# Fitting an antibody to a bacterial HMA domain

A lone arginine stands out among the acidic and uncharged residues of this site on a bacterial HMA domain-containing protein. The binder is an antibody Fv, numbered sequentially along each chain. All structures and effects here come from computation, not experiment.

Target: MPEPQRTVHTVLSVPDVSCAHCKMAIEKAVGRLPGVARVEVEVEAKSVAVEFDRAAVQLATIEEAIEDEGYTVAGEQAAGA

Starting working design: VH: QVQLQESGPGLVKPSETLSLTCTVSGFSGPSRSWHWVRQAPGKGLEWLGVILRYDITNYNTPFTSRLTISVDTSKNQFSLKLSSVTAADTAVYYCARSKTNPLAHWGQGTLVTVSS VL: EIVLTQSPDFQSVTPKEKVTITCRASQSIRENLHWYQQKPDQSPKLLIKHGDELESGIPSRFSGSGSGTDFTLTINSLEAEDAATYYCQQYYGNLLTFGQGTKLEIK

In silico complex, binder last:
Amino acid sequence: MPEPQRTVHTVLSVPDVSCAHCKMAIEKAVGRLPGVARVEVEVEAKSVAVEFDRAAVQLATIEEAIEDEGYTVAGEQAAGA
Amino acid sequence: QVQLQESGPGLVKPSETLSLTCTVSGFSGPSRSWHWVRQAPGKGLEWLGVILRYDITNYNTPFTSRLTISVDTSKNQFSLKLSSVTAADTAVYYCARSKTNPLAHWGQGTLVTVSS
Amino acid sequence: EIVLTQSPDFQSVTPKEKVTITCRASQSIRENLHWYQQKPDQSPKLLIKHGDELESGIPSRFSGSGSGTDFTLTINSLEAEDAATYYCQQYYGNLLTFGQGTKLEIK
Repeated sequence: MPEPQRTVHTVLSVPDVSCAHCKMAIEKAVGRLPGVARVEVEVEAKSVAVEFDRAAVQLATIEEAIEDEGYTVAGEQAAGA
Repeated sequence: QVQLQESGPGLVKPSETLSLTCTVSGFSGPSRSWHWVRQAPGKGLEWLGVILRYDITNYNTPFTSRLTISVDTSKNQFSLKLSSVTAADTAVYYCARSKTNPLAHWGQGTLVTVSS
Repeated sequence: EIVLTQSPDFQSVTPKEKVTITCRASQSIRENLHWYQQKPDQSPKLLIKHGDELESGIPSRFSGSGSGTDFTLTINSLEAEDAATYYCQQYYGNLLTFGQGTKLEIK
């Protein structure tokens, strides 16, 4: 049997996101990480949505990439908001 | 800007624990991707492991039973403990910081010799 | 574990020569390959990140190319100070690996 799919979707709260530059910087830094399939910043929601292969990259690594760009990760948002 | 400096004993006896500290300066912010890499004399680079935020660690497979990486954020320090050392653990040990995956900042390295 | 295989292991080169070093990954790593220079008794220094992005402060004679499994570091018009060992590196699957190194020596 093939191994179970390890792709996860997570939404992170990033309260410091305020502009299109923030969105571009975060999406570039996160999207280039190995194992990240999709990243989308929603500036109005102050959120970063990510889809990633948890066998290839850990959520902690994604959070550090956002913080390396100068934005604080406050945690995961509740699903289905 | 970011500066890393390894410290610790240069000589360790076989079967004992190798213990090193990396002191970080010029860093601001919460990011933590702190690596240990070693290089045996005349050999290539060998990654030992990393500590991430929330003290999550990833260790290179041969070291999972012997390696501990820990951090003291109040001192801007992180440490390496490698237990049960042998002569094969003689190497220059580097601490390094990644930024978005590559190892962008390196310490100057410290030679640790394992010998009776 | 992703194995990175560099070629050649060693090369003796003449100043001003164009030099090409390759790194092959055992499986695709997209563009997540980085290059380092290490001079004798010094720490490694990051040269190229993400396959082709020149790190700040690195001379423009260095360039990188490739994606997937096959990557190349190029030194256009080699200078004597470029005599060093070069390593490729990737970090996928929570395991970081280096290539075995390529030593460049000046004739």

## The acidic helix and the loop beside it

Problem: Heavy-chain Arg53 forms salt bridges with target Glu63 and Glu67. Light-chain Arg30 hydrogen-bonds to the target backbone, and light-chain Asn32 rests on target Pro34. What is the verdict on changing arginine 53 to histidine, arginine 30 to glutamate and asparagine 32 to isoleucine?

Solution: Unfavorable, with much weaker predicted binding. No reliable complex emerges, possibly because two positive charges are lost against an acidic target.

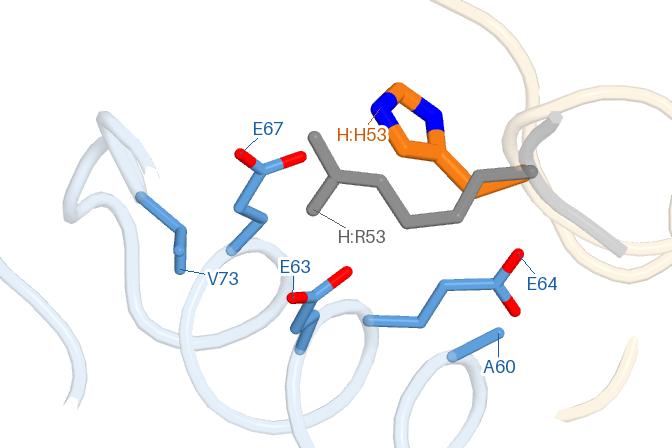
Heavy-chain arginine 53 to histidine, overlaid on the earlier pose near target Glu63 and Glu67, with the old side chain gray, the new orange and the target blue. In every panel, a dashed line is a polar contact in that particular model; the text counts only contacts that most of the models share.

Problem: Heavy-chain Leu52 lies against target Ala60 and Glu64. Should we worry about changing this leucine 52 to glycine, with light-chain arginine 30 to serine and asparagine 32 to aspartate?

Solution: Yes, binding is predicted to worsen greatly. The antibody cannot be placed confidently, and no single substitution can be blamed.

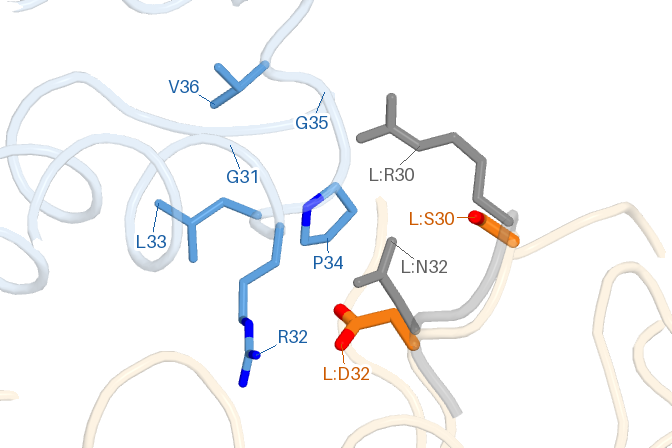
Light-chain arginine 30 to serine and asparagine 32 to aspartate, near target Leu33 and Pro34.

Problem: Heavy-chain Ser33 hydrogen-bonds to target Glu64, and heavy-chain Arg97 pairs with target Asp68. Is binding better or worse after heavy-chain serine 33 to threonine, leucine 52 to asparagine and arginine 97 to alanine?

Solution: Far worse, by prediction, with no dependable pose. Losing the salt bridge may contribute.

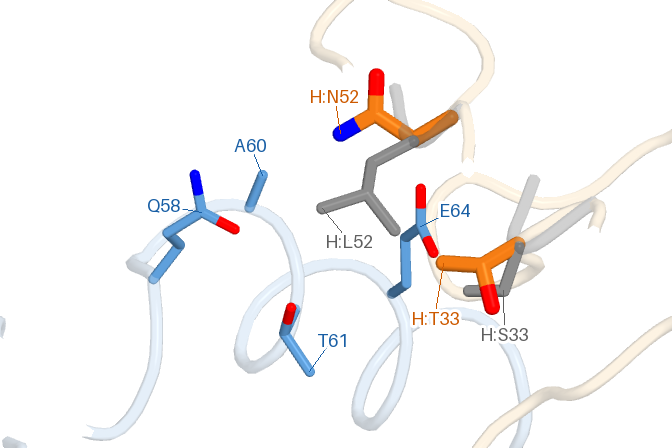
Heavy-chain serine 33 to threonine and leucine 52 to asparagine, overlaid on the earlier pose near target Ala60 and Glu64.

## The heavy-chain loops along the helix

Problem: What is the verdict on heavy-chain leucine 52 to aspartate alone, beside target Ala60 and Glu64?

Solution: Indifferent: predicted binding hardly changes, so leucine stays. The aspartate still touches target Ala60. Heavy-chain Tyr54 gains packing while neighboring Arg53 loses some, perhaps evening things out.

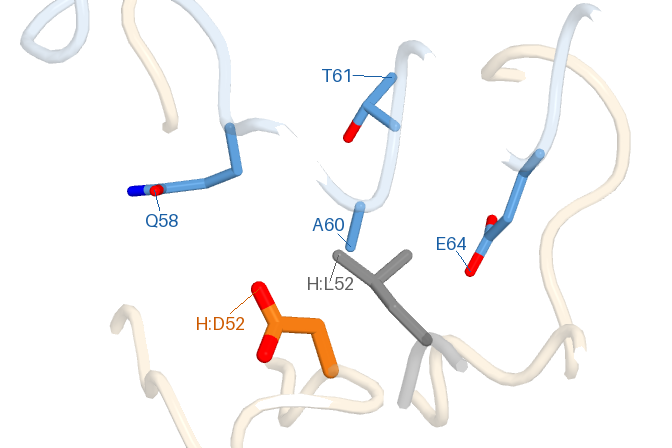
Heavy-chain leucine 52 to aspartate, near target Ala60 and Glu64.

Problem: Heavy-chain Pro30 rests on target Glu67, while heavy-chain Arg32 and Ile56 only graze the target. Is changing proline 30 to glutamate, arginine 32 to tyrosine and isoleucine 56 to valine cause for concern?

Solution: Yes, modelled binding falls sharply, and the pose is uncertain. A more negative loop may be repelled by the acidic helix.

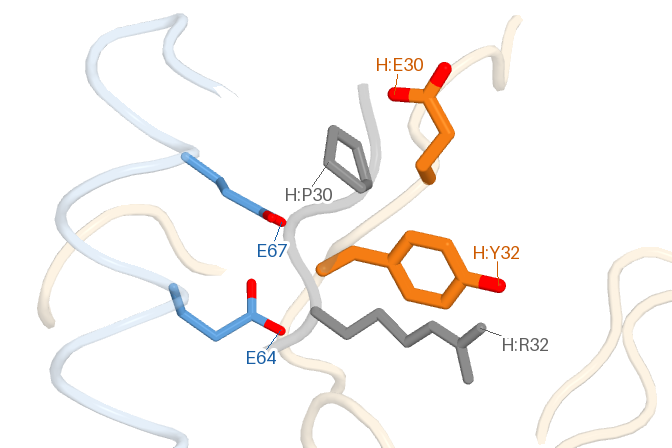
Heavy-chain proline 30 to glutamate and arginine 32 to tyrosine, near target Glu64 and Glu67.

Problem: Heavy-chain Leu52 still rests against target Ala60 and Glu64. Would the antibody bind more tightly or less tightly after leucine 52 to glutamate?

Solution: Much less tightly, in the prediction, with no convincing complex. Since aspartate is tolerated, charge alone cannot explain this. The longer glutamate may bring its charge too near target Glu64.

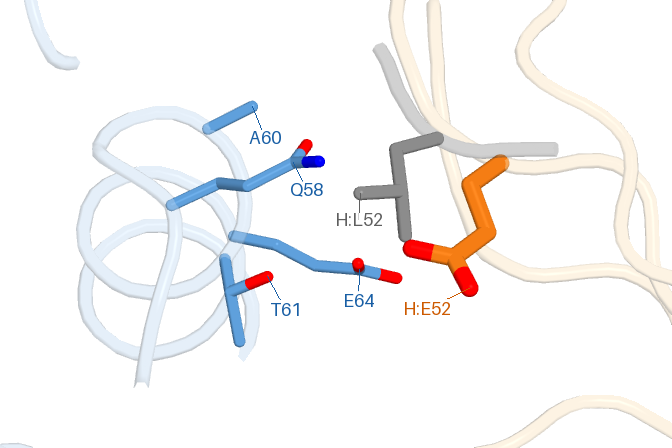
Heavy-chain leucine 52 to glutamate, near target Ala60 and Glu64.

Problem: Heavy-chain Arg53 bridges target Glu63 and Glu67. Heavy-chain Lys99 leans on target Asp68, which heavy-chain Ser98 just brushes. What is the verdict on arginine 53 to lysine, serine 98 to glycine and lysine 99 to threonine?

Solution: Favorable: predicted binding is stronger, and all three enter the working design. The new lysine keeps both salt bridges, the glycine makes no lasting contact, and the threonine grazes target Glu64. Lysine seems to supply the needed charge, but the credit cannot be divided.

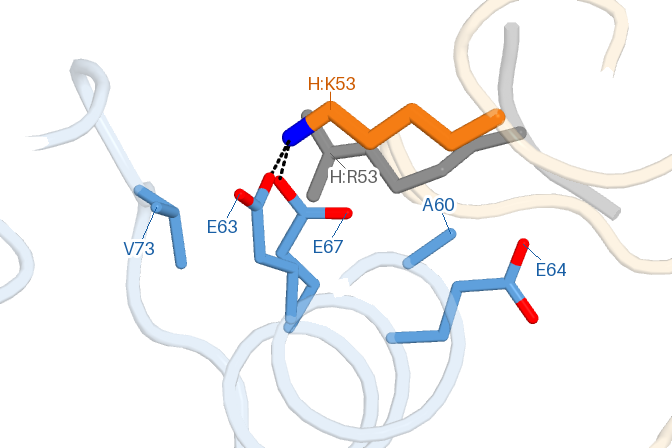
Heavy-chain arginine 53 to lysine, near target Glu63, Glu64 and Glu67.

## The CDR3 loops

Problem: Light-chain Tyr92 lies against target Pro34 and Ala56, and light-chain Gly93 shares a backbone hydrogen bond with that alanine. Should tyrosine 92 to glycine with glycine 93 to asparagine worry us?

Solution: No, the pair is expected to enhance binding and joins the working design. The backbone bond survives, the glycine keeps only faint contact, and heavy-chain Ser33 loses its bond to target Glu64. These contacts do not explain the gain.

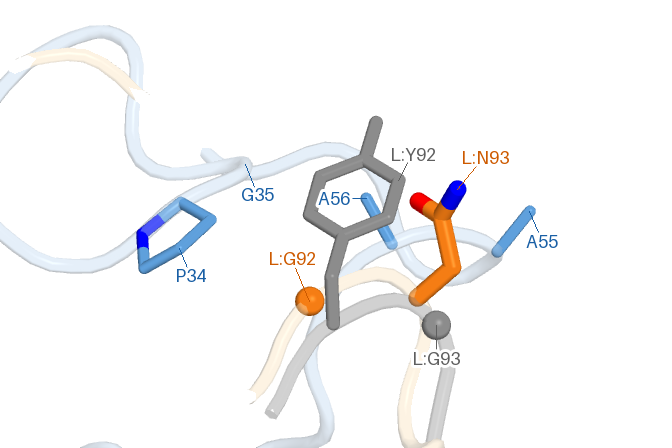
Light-chain tyrosine 92 to glycine and glycine 93 to asparagine, near target Pro34 and Ala56.

Problem: Heavy-chain Arg97 now only brushes target Asp68. Is binding better or worse after arginine 97 to glycine?

Solution: Far worse, as modelled, with no trustworthy pose. The arginine may support its loop or offset the target's negative charge, which also fits the earlier design with alanine here.

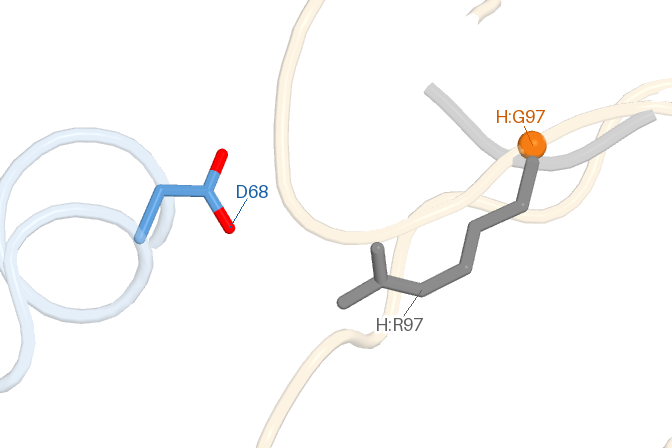
Heavy-chain arginine 97 to glycine, overlaid on the earlier pose near target Asp68.

## Heavy-chain CDR2 and CDR3

Problem: In the heavy chain, Leu52 meets target Ala60 and Glu64, Asn101 grazes target Leu33, and Pro102 has no stable contact. What is the verdict on leucine 52 to aspartate, asparagine 101 to isoleucine and proline 102 to isoleucine?

Solution: Indifferent: computed binding is similar, and the working design stands. The aspartate hydrogen-bonds to target Gln58, but heavy-chain Lys53 loses its backbone bond to target Glu64, a possible trade-off.

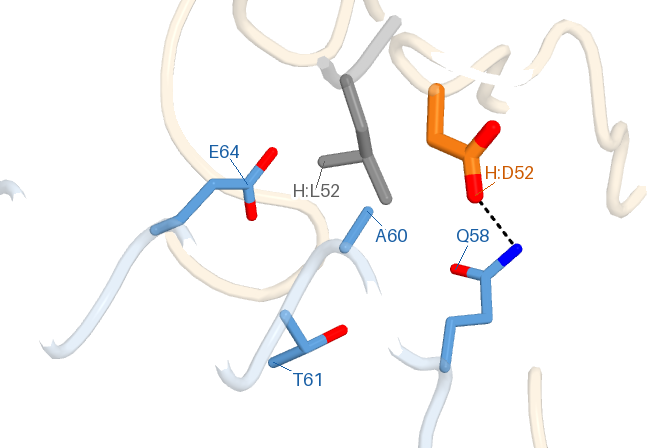
Heavy-chain leucine 52 to aspartate, near target Gln58 and Ala60.

Problem: Heavy-chain Asp55 makes no lasting target contact. Should we be wary of pairing heavy-chain leucine 52 to aspartate with aspartate 55 to glycine?

Solution: Yes, binding is predicted to worsen. The new aspartate touches target Ala60 without bonding to target Gln58, and heavy-chain Lys53 again loses contacts. Gains elsewhere apparently fail to compensate.

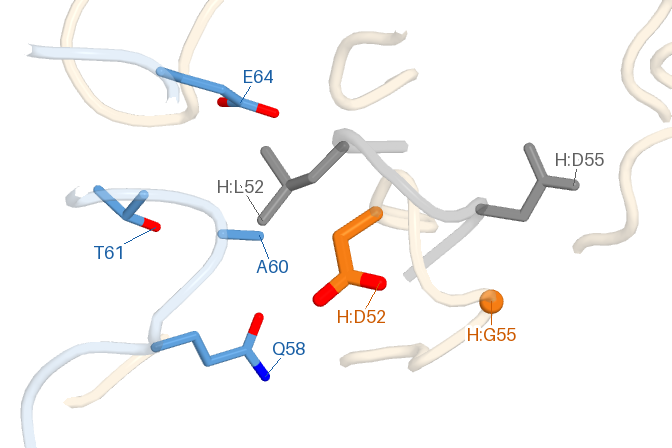
Heavy-chain leucine 52 to aspartate and aspartate 55 to glycine, with target Gln58 and Ala60.

Problem: Is binding better or worse with heavy-chain leucine 52 to aspartate, aspartate 55 to glycine and proline 102 to isoleucine, where only the leucine steadily touches the target?

Solution: Better, by prediction, and all three enter the working design. Heavy-chain Asp52 bonds to target Gln58, and heavy-chain Ile102 skims target Asp68. Only the isoleucine separates this design from the previous one, so it helps here, perhaps by reshaping its loop. Context seems to matter, since its earlier combination brings no gain.

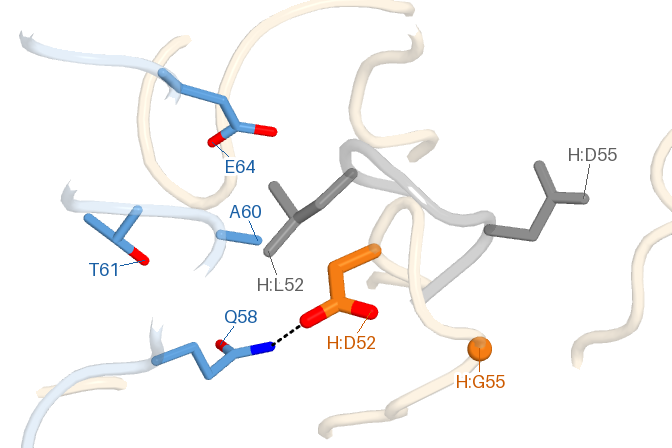
Heavy-chain leucine 52 to aspartate and aspartate 55 to glycine, with target Gln58, Ala60 and Glu64.

## Light-chain CDR2 and heavy-chain CDR1

Problem: Light-chain His50 hydrogen-bonds to target Arg32, while heavy-chain Asn101 grazes target Leu33 and Thr61. What is the verdict on histidine 50 to tyrosine with asparagine 101 to glutamine?

Solution: Unfavorable, with much weaker predicted binding. The tyrosine touches target Arg32 without the hydrogen bond, and light-chain Arg30 loses its hold on that residue. This disrupted network is a plausible cause, though the glutamine, still in slight contact, may contribute.

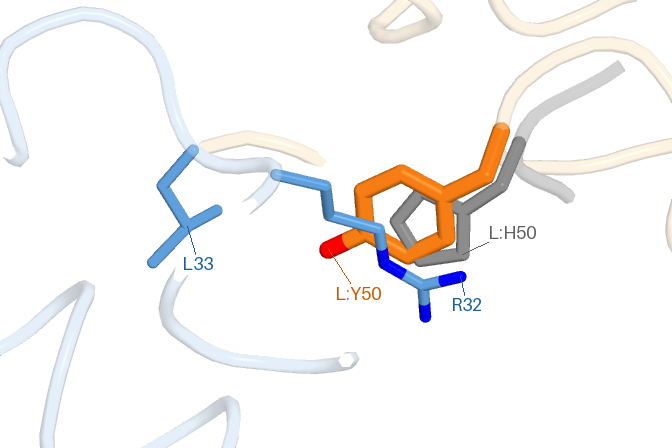
Light-chain histidine 50 to tyrosine, near target Arg32 and Leu33.

Problem: Heavy-chain Pro30 sits against target Glu67, and heavy-chain Ser33 hydrogen-bonds to target Glu64. Should proline 30 to aspartate with serine 33 to aspartate concern us?

Solution: Yes, expected binding drops steeply, and no clear pose emerges. Both substitutions set acid against acid, so repulsion is likely.

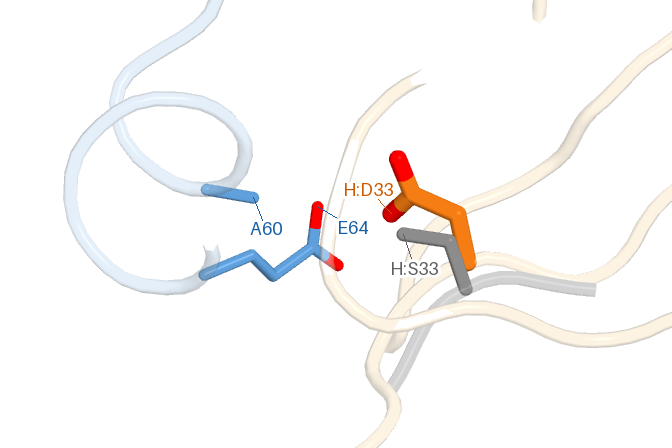
Heavy-chain serine 33 to aspartate, overlaid on the earlier pose near target Ala60 and Glu64.

Problem: Light-chain Glu53 forms a salt bridge with target Arg32. Is binding better or worse after glutamate 53 to tyrosine?

Solution: Worse, as computed. The tyrosine finds no stable contact, suggesting that the charge pairing matters.

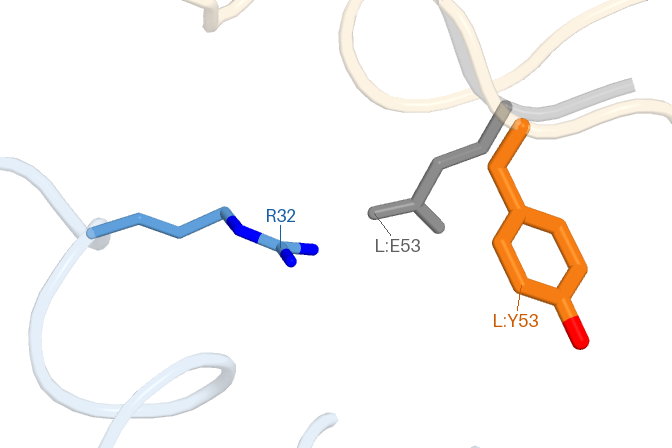
Light-chain glutamate 53 to tyrosine, near target Arg32.

Problem: Heavy-chain Trp34 has no consistent target contact. What is the verdict on tryptophan 34 to tyrosine?

Solution: Favorable: predicted binding strengthens, and the substitution is kept. Tyrosine does not engage the target either, so contacts cannot explain the gain.

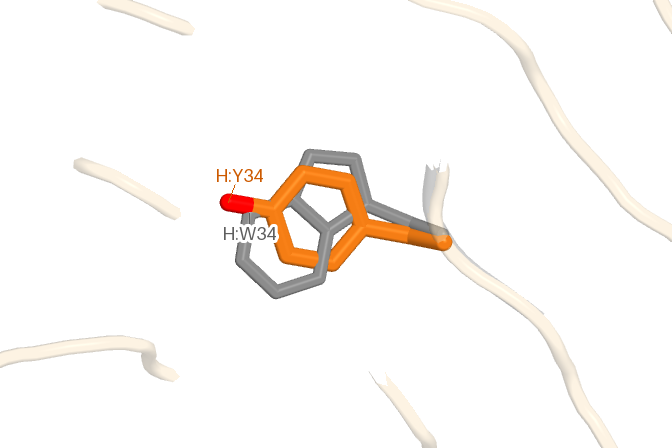
Heavy-chain tryptophan 34 to tyrosine, with no target residue close enough to show.

## The whole interface

This working design is the best overall, predicted to bind far better than the start. It carries heavy-chain Tyr34, Asp52, Lys53, Gly55, Gly98, Thr99 and Ile102, plus light-chain Gly92 and Asn93.

Final sequence: VH: QVQLQESGPGLVKPSETLSLTCTVSGFSGPSRSYHWVRQAPGKGLEWLGVIDKYGITNYNTPFTSRLTISVDTSKNQFSLKLSSVTAADTAVYYCARGTTNILAHWGQGTLVTVSS VL: EIVLTQSPDFQSVTPKEKVTITCRASQSIRENLHWYQQKPDQSPKLLIKHGDELESGIPSRFSGSGSGTDFTLTINSLEAEDAATYYCQQYGNNLLTFGQGTKLEIK

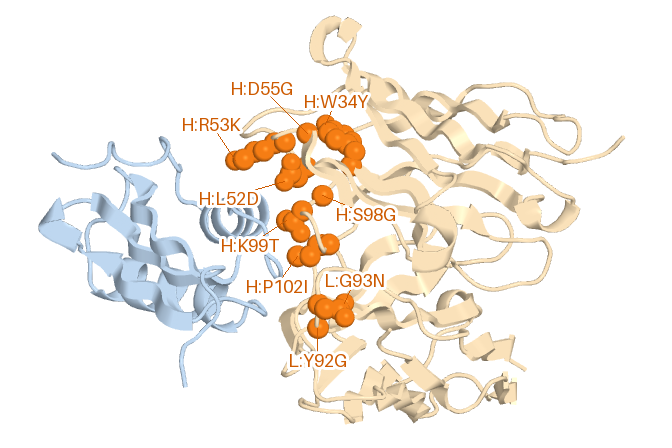
The final complex, with the target pale blue, the binder pale orange and substituted side chains as orange spheres.

Along the acidic helix, the predictions favor a positive side chain at heavy-chain 53 for target Glu63 and Glu67, a small hydrogen-bond donor at heavy-chain 33 for target Glu64, and arginine retained at heavy-chain 97. Heavy-chain 52 accepts leucine or a short aspartate that can bond to target Gln58, the latter faring best alongside heavy-chain Gly55 and Ile102. Tyrosine is preferred to tryptophan at heavy-chain 34.

Around target Arg32, they favor a negative charge at light-chain 53 and hydrogen bonds from light-chain His50, Arg30 and Asn32. They argue against tyrosine at light-chain 53 and probably 50, glutamate at heavy-chain 52, and combinations that put acids at heavy-chain 30 or 33.